Client: The target is the DNA-binding protein YwzG: MSQQEMLKGNTETLLLSLLLLEPMYGYQIVKEINTRSSGYFDFKEGTLYPALHRMERDGLIEGRWQNTPGGMRRRYYYITLKGRFVLTDRQAEWQRFSRAMNSVIARSTVQPEG

The starting antibody Fv, numbered sequentially along each chain, is: VH: EVQLQQSGPELVQPGASVKISCKTSGYSFTDSSMHWVKQSHGKSLEWIGGILPDSGKTSYKQSFKDKATLTVDKSSSTAYMELNSLTSEDSAVYYCATTNGLYWGQGTLVTVSA VL: DILLTQSPAILSVSPGERVSFSCRASQSVIKNLHWFQQRINGSPRLLIEYASRLLSGIPSRFSGSGSGTDFTLTINSVESEDIADYYCQQFLQLPATFGSGTKLEIK

Predicted starting complex, target first:
């Protein structure tokens, strides 16, 4: 399964999780996802910005124009209370999914060490 | 400009209920969550809960779940908080505030007489 | 609930001095820590969001720093209009919680 297929359906959860930590602009989000996933995810701006636009339209995030430390003007995205409710629901569902998957995989006769 | 105008001071007897209003203007009412905060005399601020105006979905601090009820009237761009079964411990200034505390009402003094 | 401990309760300084306010969280709030000013008879006013992001219209003498559990609000040259109570607030985790406040006095 490709990274793009694994990312499908989880984009909002990843973006909301990052924006809960602090507001970020689009390029910063790409860098943070790459760093935190150790390069597993390869987010492109062409995929990112349509997702951000949908999330902003749906009220999950709010964009604000601000200067970066370097003086450039960027659109920073802020998680909303609605976004926090959605994130909480998605995190709970991910935990249930992960436990179920691990239970099935762990029934294999080949067990990983450590 | 954004304004949050709260209803005036309340002097009430123990056991009574009070309903505080927070009328908003200067922004789209459904674009921001509304939060309520208690400030007892000479004490810190305490978050009571929040409401999403478009869905009516609420979240409360556990200690306020049976004390406070948050509602909205979208047609008048007004948020409400009802406090029930008042005691002297409920005497405080109550604030409404938008998302992240960017805009605050002027506060409503509730005094519960002995 | 995440407890926020502010110290000291009262800061007493002369005009023009640098002053720092401390806020310590009972568990990591990462950078989801915000600072409010409240003048006597006034509503709270957001100064700094997400530890260090200064709001538009707030004087540049205000700054914030920290992450995790230890946070600092600094006024690099105190002015008489800065007499107020200062509160930290976290919203990483529901319920939102506030510190007990630090009162700034001018000698």
């Amino acid at each position: 399964m490709s990274q793009q297929e694994m990312l499908k359906g989880n984009t909002e959860t990843l973006l909301l999780s990052l924006l809960l930590l602090e507001p970020m602009y689009g390029y910063q989000i790409v860098k943070e996802i790459n760093t935190r996933s150790s390069g597993y995810f390869d987010f492109k701006e062409g995929t990112l910005y349509p997702a951000l636009h949908r999330m902003e339209r749906d009220g999950l995030i709010e964009g604000r124009w601000q200067n970066t430390p370097g003086g450039m003007r960027r659109r920073y995205y802020y998680i909303t209370l609605k976004g926090r409710f959605v994130l909480t629901d998605r995190q709970a569902e991910w935990q249930r999914f992960s436990r179920a998957m691990n239970s099935v995989i762990a029934r294999s006769t080949v067990q990983p060490e450590g | 400009e954004v304004q949050l105008q709260q209803s005036g001071p309340e002097l009430v007897q123990p056991g009574a209920s009070v309903k505080i209003s927070c009328k908003t203007s200067g922004y789209s009412f459904t674009d921001s969550s509304m939060h309520w905060v208690k400030q007892s005399h000479g004490k810190s601020l305490e978050w009571i809960g929040g409401i999403l105006p478009d869905s009516g979905k609420t979240s409360y601090k556990q200690s306020f779940k049976d004390k406070a009820t948050l509602t909205v009237d979208k047609s008048s761009s007004t948020a409400y908080m009802e406090l029930n079964s008042l005691t002297s411990e409920d005497s405080a200034v109550y604030y409404c505030a938008t998302t992240n505390g960017l805009y605050w009402g002027q506060g409503t003094l509730v005094t519960v007489s002995a | 609930d995440i407890l926020l401990t502010q110290s000291p309760a009262i800061l007493s300084v002369s005009p023009g001095e640098r002053v720092s306010f401390s806020c310590r969280a009972s568990q990591s709030v990462i950078k989801n820590l915000h600072w409010f000013q409240q003048r006597i008879n006034g509503s709270p006013r957001l100064l700094i969001e997400y530890a260090s992001r200064l709001l538009s219209g707030i004087p540049s003498r205000f700054s914030g720093s920290g992450s995790g559990t230890d946070f600092t609000l600094t006024i690099n040259s105190v002015e008489s209009e800065d007499i107020a109570d200062y509160y930290c607030q976290q919203f990483l985790q529901l319920p939102a919680t506030f510190g007990s406040g630090t009162k700034l006095e001018i000698k």

Consultant: All structures and binding changes here come from computation, not measurement.

Client: What does replacing L:Arg53 with Asn do?

Consultant: This CDR-L2 arginine lies against the target's Pro23 and Tyr76 and hydrogen-bonds to its Gln66 (unprefixed residues are always the target's). Predicted binding is weaker. Asn hydrogen-bonds to Tyr78 instead, and is probably too short to span the old partners. The starting design remains the reference, our best so far.

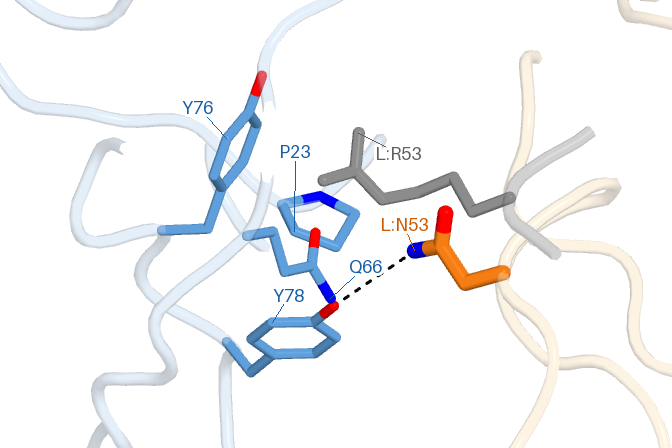
L:Arg53 to Asn near Pro23, Gln66, Tyr76 and Tyr78, with the old side chain gray, the new one orange and target residues blue. Here and below, any dashes link polar atoms that lie close in one sampled model; a bond that most other predictions lack is treated as absent in the text.

Client: What about H:Leu52 to Pro, L:Asn32 to Asp, L:Glu49 to Lys and L:Phe91 to Asn together?

Consultant: H:Leu52 rests on Leu81, Lys82 and Phe85, and L:Asn32 hydrogen-bonds to Leu20's backbone. L:Glu49 salt-bridges Arg64 and hydrogen-bonds to Tyr78, while L:Phe91 meets Arg84 through packing and a backbone hydrogen bond. This mutant is expected to be a much weaker binder, with no reliable pose. Lysine facing Arg64 could repel it, but no replacement is isolated.

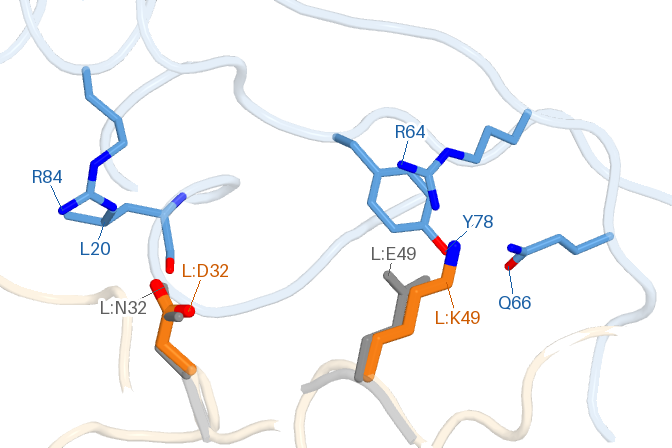
L:Glu49 to Lys and L:Asn32 to Asp, overlaid on the earlier pose near Leu20, Arg64 and Tyr78.

Client: And L:Asn32 to Arg alone?

Consultant: That CDR-L1 asparagine holds Leu20's backbone. The replacement is predicted to be harmful. The pose becomes uncertain, so I can only suggest that arginine is too long for a spot suited to a compact amide.

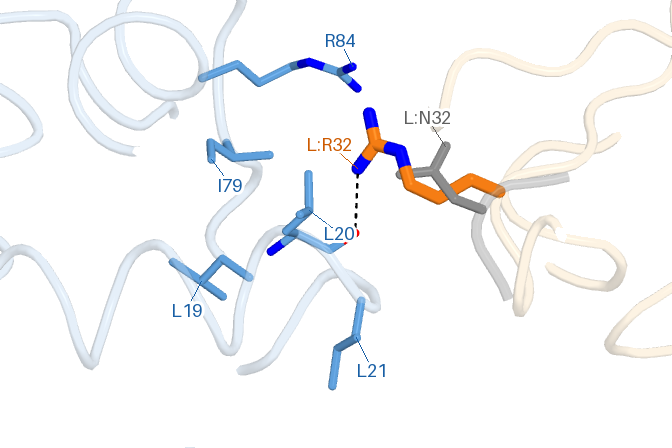
L:Asn32 to Arg near Leu20, Leu21 and Arg84.

Client: How does H:Thr99 to Glu fare?

Consultant: The threonine, in CDR-H3, has no consistent target contact. The mutant is predicted to bind more tightly and becomes the reference. Glu reaches Thr80 and hydrogen-bonds to Leu81's backbone, where its carboxylate probably satisfies an exposed amide NH.

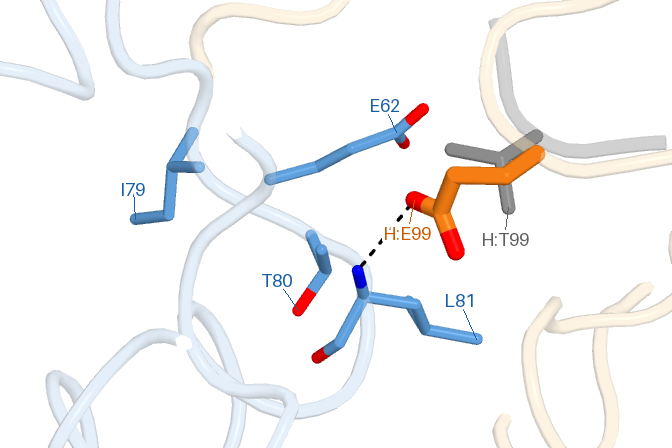
H:Thr99 to Glu near Thr80 and Leu81.

Client: What about L:Ile30 to Ala?

Consultant: The isoleucine leans on Leu21 from CDR-L1. Predicted binding is stronger, so this is carried forward too. Ala still touches Leu21, L:Leu92 now joins it, and L:Lys31 forms a backbone-to-backbone hydrogen bond with Leu21. Removing bulk seems to let the loop settle closer.

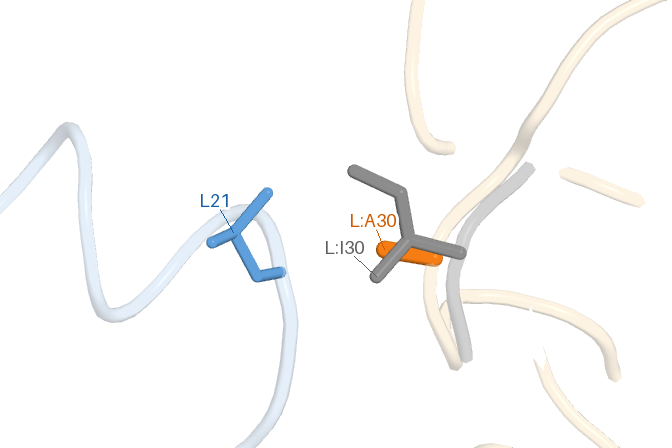
L:Ile30 to Ala beside Leu21.

Client: And L:Phe91 to Met?

Consultant: This CDR-L3 ring lies along Arg84, with its backbone hydrogen-bonded there. The replacement is predicted to be harmless, and the reference stays. Met keeps both interactions, suggesting that aromaticity is optional.

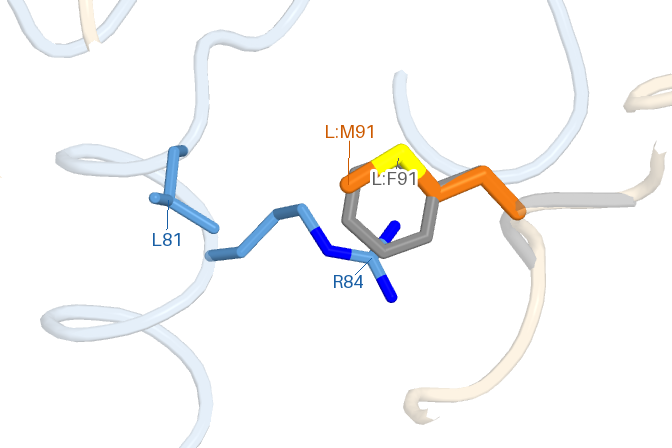
L:Phe91 to Met near Leu81 and Arg84.

Client: Suppose we combine H:Asp54 to Glu, H:Asn100 to Phe, H:Leu102 to Asp and L:Leu92 to Phe?

Consultant: H:Asn100 only grazes Arg64, H:Asp54 and H:Leu102 make no lasting contact, and L:Leu92 covers Leu20 and Leu21. The combination is expected to be a stronger binder and becomes the reference.

H:Phe100 spreads over Glu62, Arg64 and Tyr78, and L:Phe92 keeps the leucine contacts. H:Asp102 brushes Arg64, while H:Glu54 stays clear. Elsewhere, L:Leu94 gains Phe85 and H:Lys57 loses a salt bridge with Asp89. The ring at H:100 plausibly helps by burying strand surface, but credit belongs to the set.

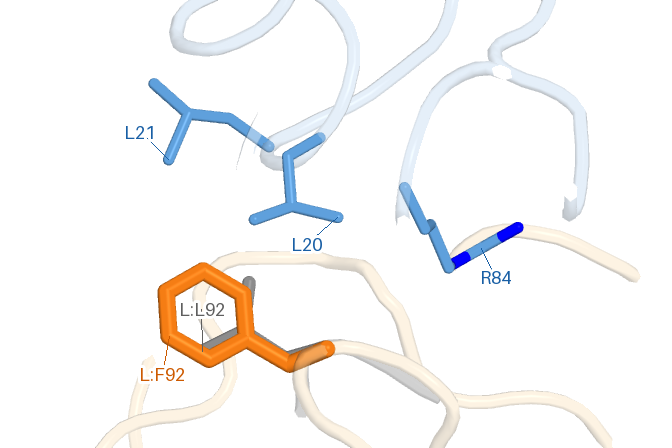
L:Leu92 to Phe near Leu20, Leu21 and Arg84.

Client: What if L:Phe92 goes to Trp?

Consultant: The phenylalanine sits on Leu20 and Leu21. Predicted binding is about the same, so Phe stays. Trp covers the same leucines, apparently gaining nothing from its size, and the L:Glu49 salt bridge with Arg64 drops out.

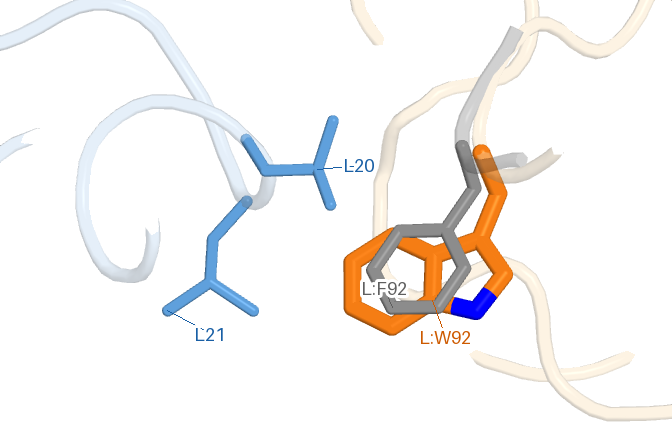
L:Phe92 to Trp beside Leu20 and Leu21.

Client: And H:Ser28 to Asn?

Consultant: This CDR-H1 serine is away from the target. The replacement is computed to be neutral and is not kept. Asn makes no contact either. L:Leu94 slips off Phe85, which suggests that contact is marginal.

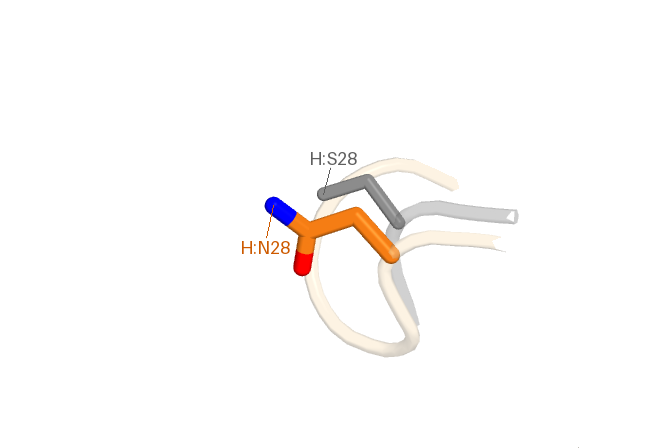
H:Ser28 to Asn, with no target residue close enough to draw.

Client: What about H:Ser33 to Ala, H:Thr58 to Ala, L:Phe91 to Met and L:Phe92 to Leu?

Consultant: In order, the old residues touch Leu81, Phe85 (faintly), Arg84, and Leu20 with Leu21. Predicted binding is essentially unchanged, and the reference holds. Each replacement keeps its partners, though L:Leu94 again leaves Phe85. Leucine appears adequate at L:92, at least in this company.

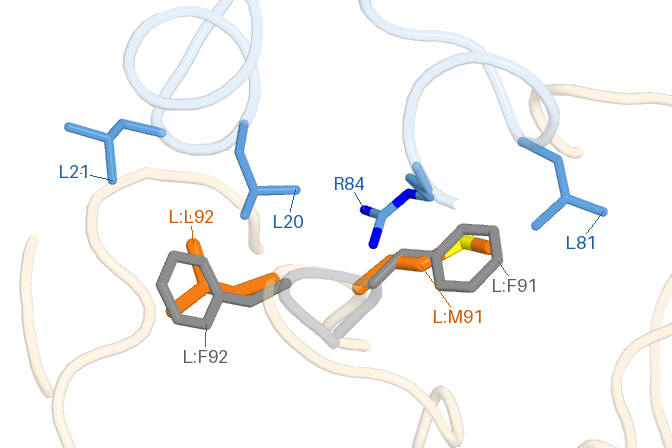
L:Phe92 to Leu and L:Phe91 to Met near Leu20, Leu21 and Arg84.

Client: How about H:Ser33 to Thr, H:Leu52 to Phe, H:Phe100 to Trp and L:Glu49 to Tyr?

Consultant: H:Ser33 touches Leu81, and H:Leu52 spans Leu81, Lys82 and Phe85. H:Phe100 and L:Glu49 both engage Arg64 and Tyr78. The mutant is predicted to bind far more weakly.

H:Thr33 keeps Leu81, and H:Trp100 adds Ile79, Thr80 and a hydrogen bond to Glu62. However, H:Phe52 retains only Lys82, and L:Tyr49 merely rests on Tyr78, without the salt bridge or hydrogen bond. Those losses may outweigh the added surface.

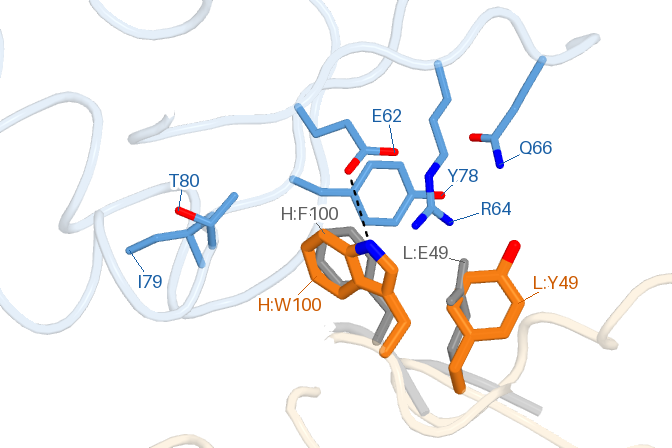
H:Phe100 to Trp and L:Glu49 to Tyr near Glu62, Arg64 and Tyr78.

Client: And H:His35 to Asp, H:Phe100 to Arg, L:Phe91 to Tyr and L:Phe92 to His?

Consultant: H:His35 contacts Leu81, H:Phe100 covers Glu62, Arg64 and Tyr78, and the light-chain rings meet Arg84 and the Leu20–Leu21 pair. Together these are computed to be strongly unfavorable. H:Asp35 loses Leu81, and H:Arg100 brings positive charge close to Arg64. L:Tyr91 keeps its contacts, while L:His92 gives up Leu21 and gains a backbone hydrogen bond to Arg84. Repulsion and lost nonpolar packing probably both contribute.

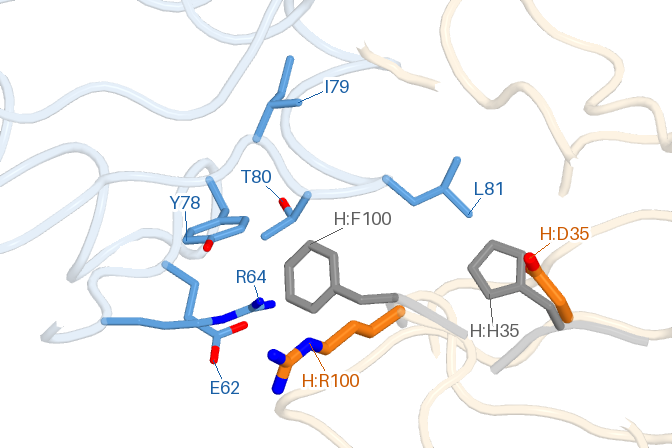
H:Phe100 to Arg and H:His35 to Asp near Arg64, Tyr78 and Leu81.

Client: What about H:His35 to Trp, H:Leu52 to Met, H:Glu99 to Met and L:Ala30 to Glu?

Consultant: The old heavy-chain residues all meet Leu81, H:Glu99 through its backbone hydrogen bond, and L:Ala30 touches Leu21. Predicted binding is much weaker. H:Trp35 and L:Glu30 keep their partners, but H:Met52 loses Leu81, and H:Met99 touches it without the hydrogen bond. H:Phe100 also comes off Arg64 and Tyr78. Added bulk may shift the antibody, though no single cause is established.

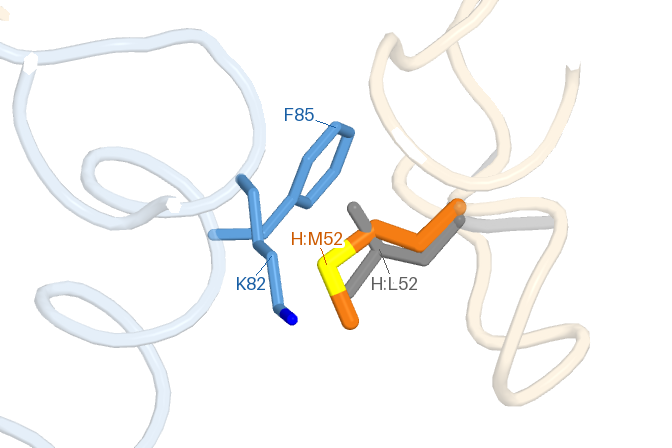
H:Leu52 to Met near Lys82 and Phe85, with the old binder overlaid on the new pose.

Client: What does L:Phe91 to Met do alone in the current reference?

Consultant: The ring still lies on Arg84, alongside the backbone hydrogen bond. The mutant is expected to bind about equally well and is not adopted. Met keeps the bond but not the packing, and L:Leu94 leaves Phe85, so neither lost contact looks essential.

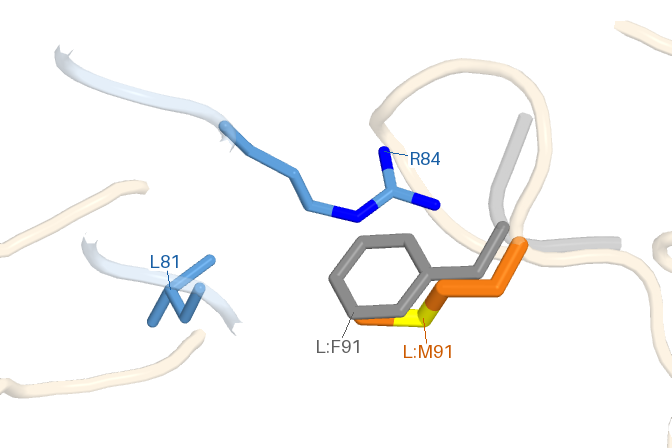
L:Phe91 to Met near Leu81 and Arg84.

Client: And H:Ser33 to Ala, H:Met34 to Val, L:Ala30 to Gly and L:Phe91 to Met?

Consultant: H:Ser33 meets Leu81, H:Met34 has no steady partner, L:Ala30 meets Leu21, and L:Phe91 meets Arg84. The set is predicted to be harmless, leaving the reference in place. H:Ala33 keeps Leu81, H:Val34 stays clear, and L:Gly30 just skims Leu21. L:Met91 retains only its backbone bond, but L:Phe92 and L:Leu94 pick up Arg84, perhaps compensating.

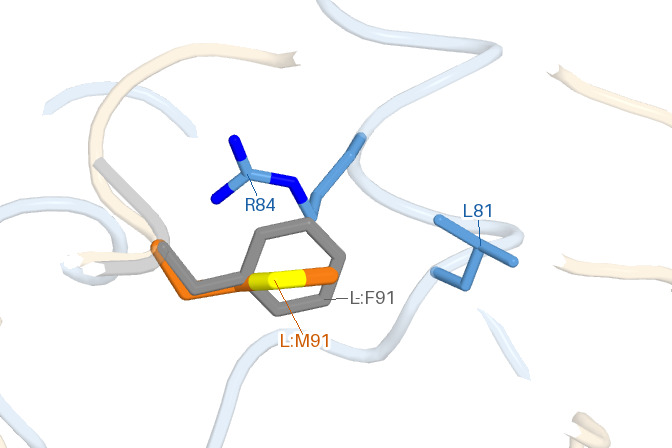
L:Phe91 to Met beside Leu81 and Arg84.

Client: What about L:Ser52 to Asn?

Consultant: Although in CDR-L2, this serine does not engage the target. Predicted binding hardly moves, and Ser stays. Asn finds no partner either, which probably explains the indifference.

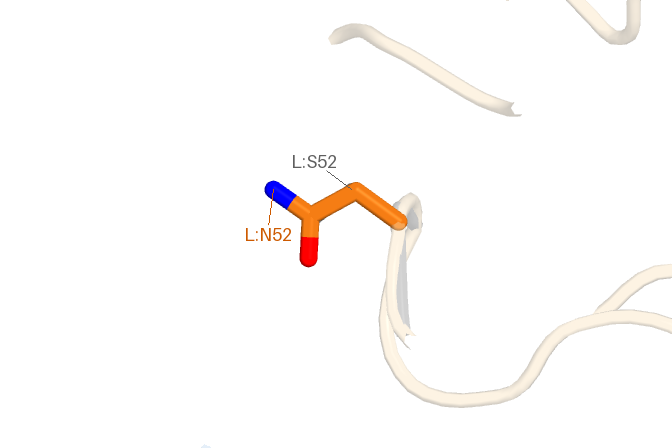
L:Ser52 to Asn, with no target residue near enough to show.

Client: How do H:Ser33 to Arg, H:Gly50 to Leu, L:Tyr50 to Met and L:Leu94 to Lys fare?

Consultant: H:Ser33 touches Leu81, which H:Gly50 just brushes. L:Tyr50 lies across Glu22, Pro23 and Tyr78, and L:Leu94 meets Phe85. This is expected to be a far weaker binder, with no dependable pose. Crowding around Leu81 and losing the tyrosine ring are plausible causes that cannot be separated.

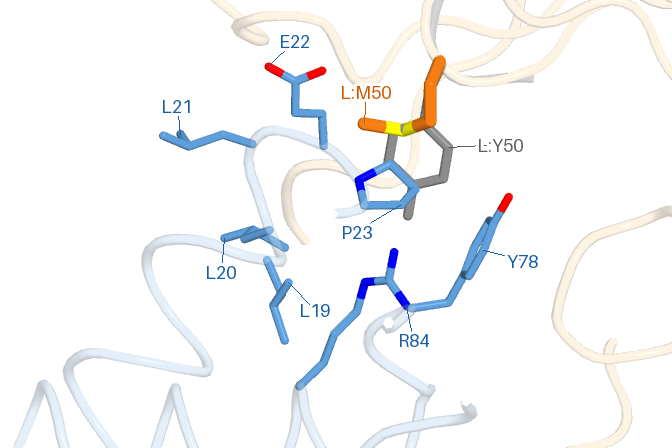
L:Tyr50 to Met, overlaid on the earlier pose near Glu22, Pro23 and Tyr78.

Client: And H:Gly56 to Ser?

Consultant: This CDR-H2 glycine makes no persistent contact. The replacement is computed to be neutral and is not kept. Ser also stays off the target, and only the marginal contact between L:Leu94 and Phe85 disappears.

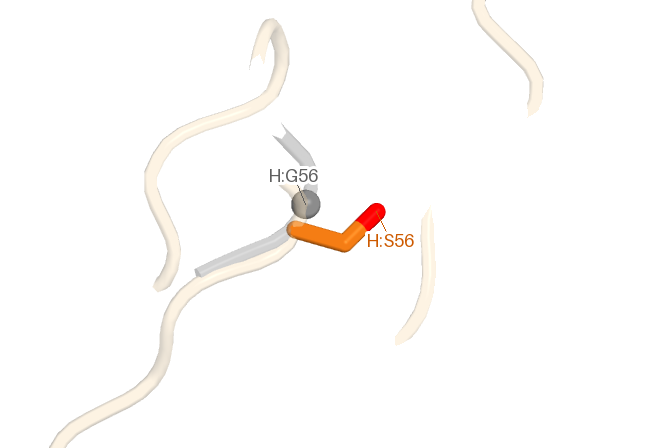
H:Gly56 to Ser, with no target residue within drawing range.

Client: Which design is best overall?

Consultant: It carries H:Asp54 to Glu, H:Thr99 to Glu, H:Asn100 to Phe, H:Leu102 to Asp, L:Ile30 to Ala and L:Leu92 to Phe. It is predicted to bind much more tightly than the start, with a confidently modelled interface.

Its sequence is: VH: EVQLQQSGPELVQPGASVKISCKTSGYSFTDSSMHWVKQSHGKSLEWIGGILPESGKTSYKQSFKDKATLTVDKSSSTAYMELNSLTSEDSAVYYCATEFGDYWGQGTLVTVSA VL: DILLTQSPAILSVSPGERVSFSCRASQSVAKNLHWFQQRINGSPRLLIEYASRLLSGIPSRFSGSGSGTDFTLTINSVESEDIADYYCQQFFQLPATFGSGTKLEIK

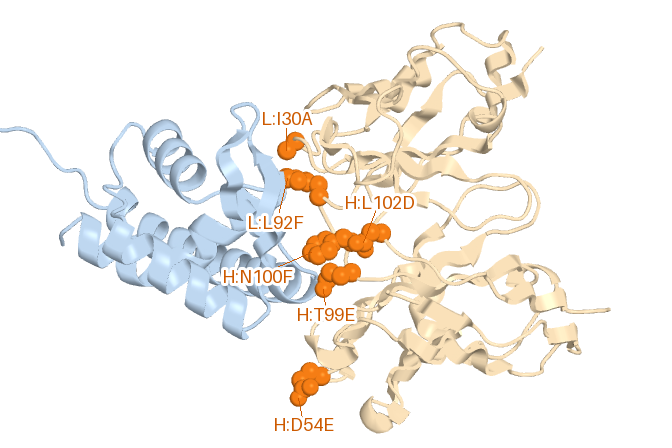
The final complex, with the target pale blue, the binder pale orange and side chains differing from the start as orange spheres.

Client: What does this target want from a binder?

Consultant: Around the helix bearing Leu81 and Phe85, the predictions favor H:Glu99 bonding to the backbone, with packing from H:Leu52, H:His35 and a small residue at H:33. On the strands around Arg64 and Tyr78, they favor H:Phe100 and acidic L:Glu49, with L:Tyr50 and long L:Arg53 extending onto the Pro23 loop. At Leu20 and Leu21, they favor a small L:30, the compact amide of L:Asn32 and a hydrophobic L:92. Either Phe or Met suits L:91, whose backbone holds Arg84.

They argue against shortening L:Arg53 to Asn or putting Arg at L:32. Positive charge facing Arg64 and extra bulk around Leu81 also look best avoided, though that evidence comes only from combined replacements.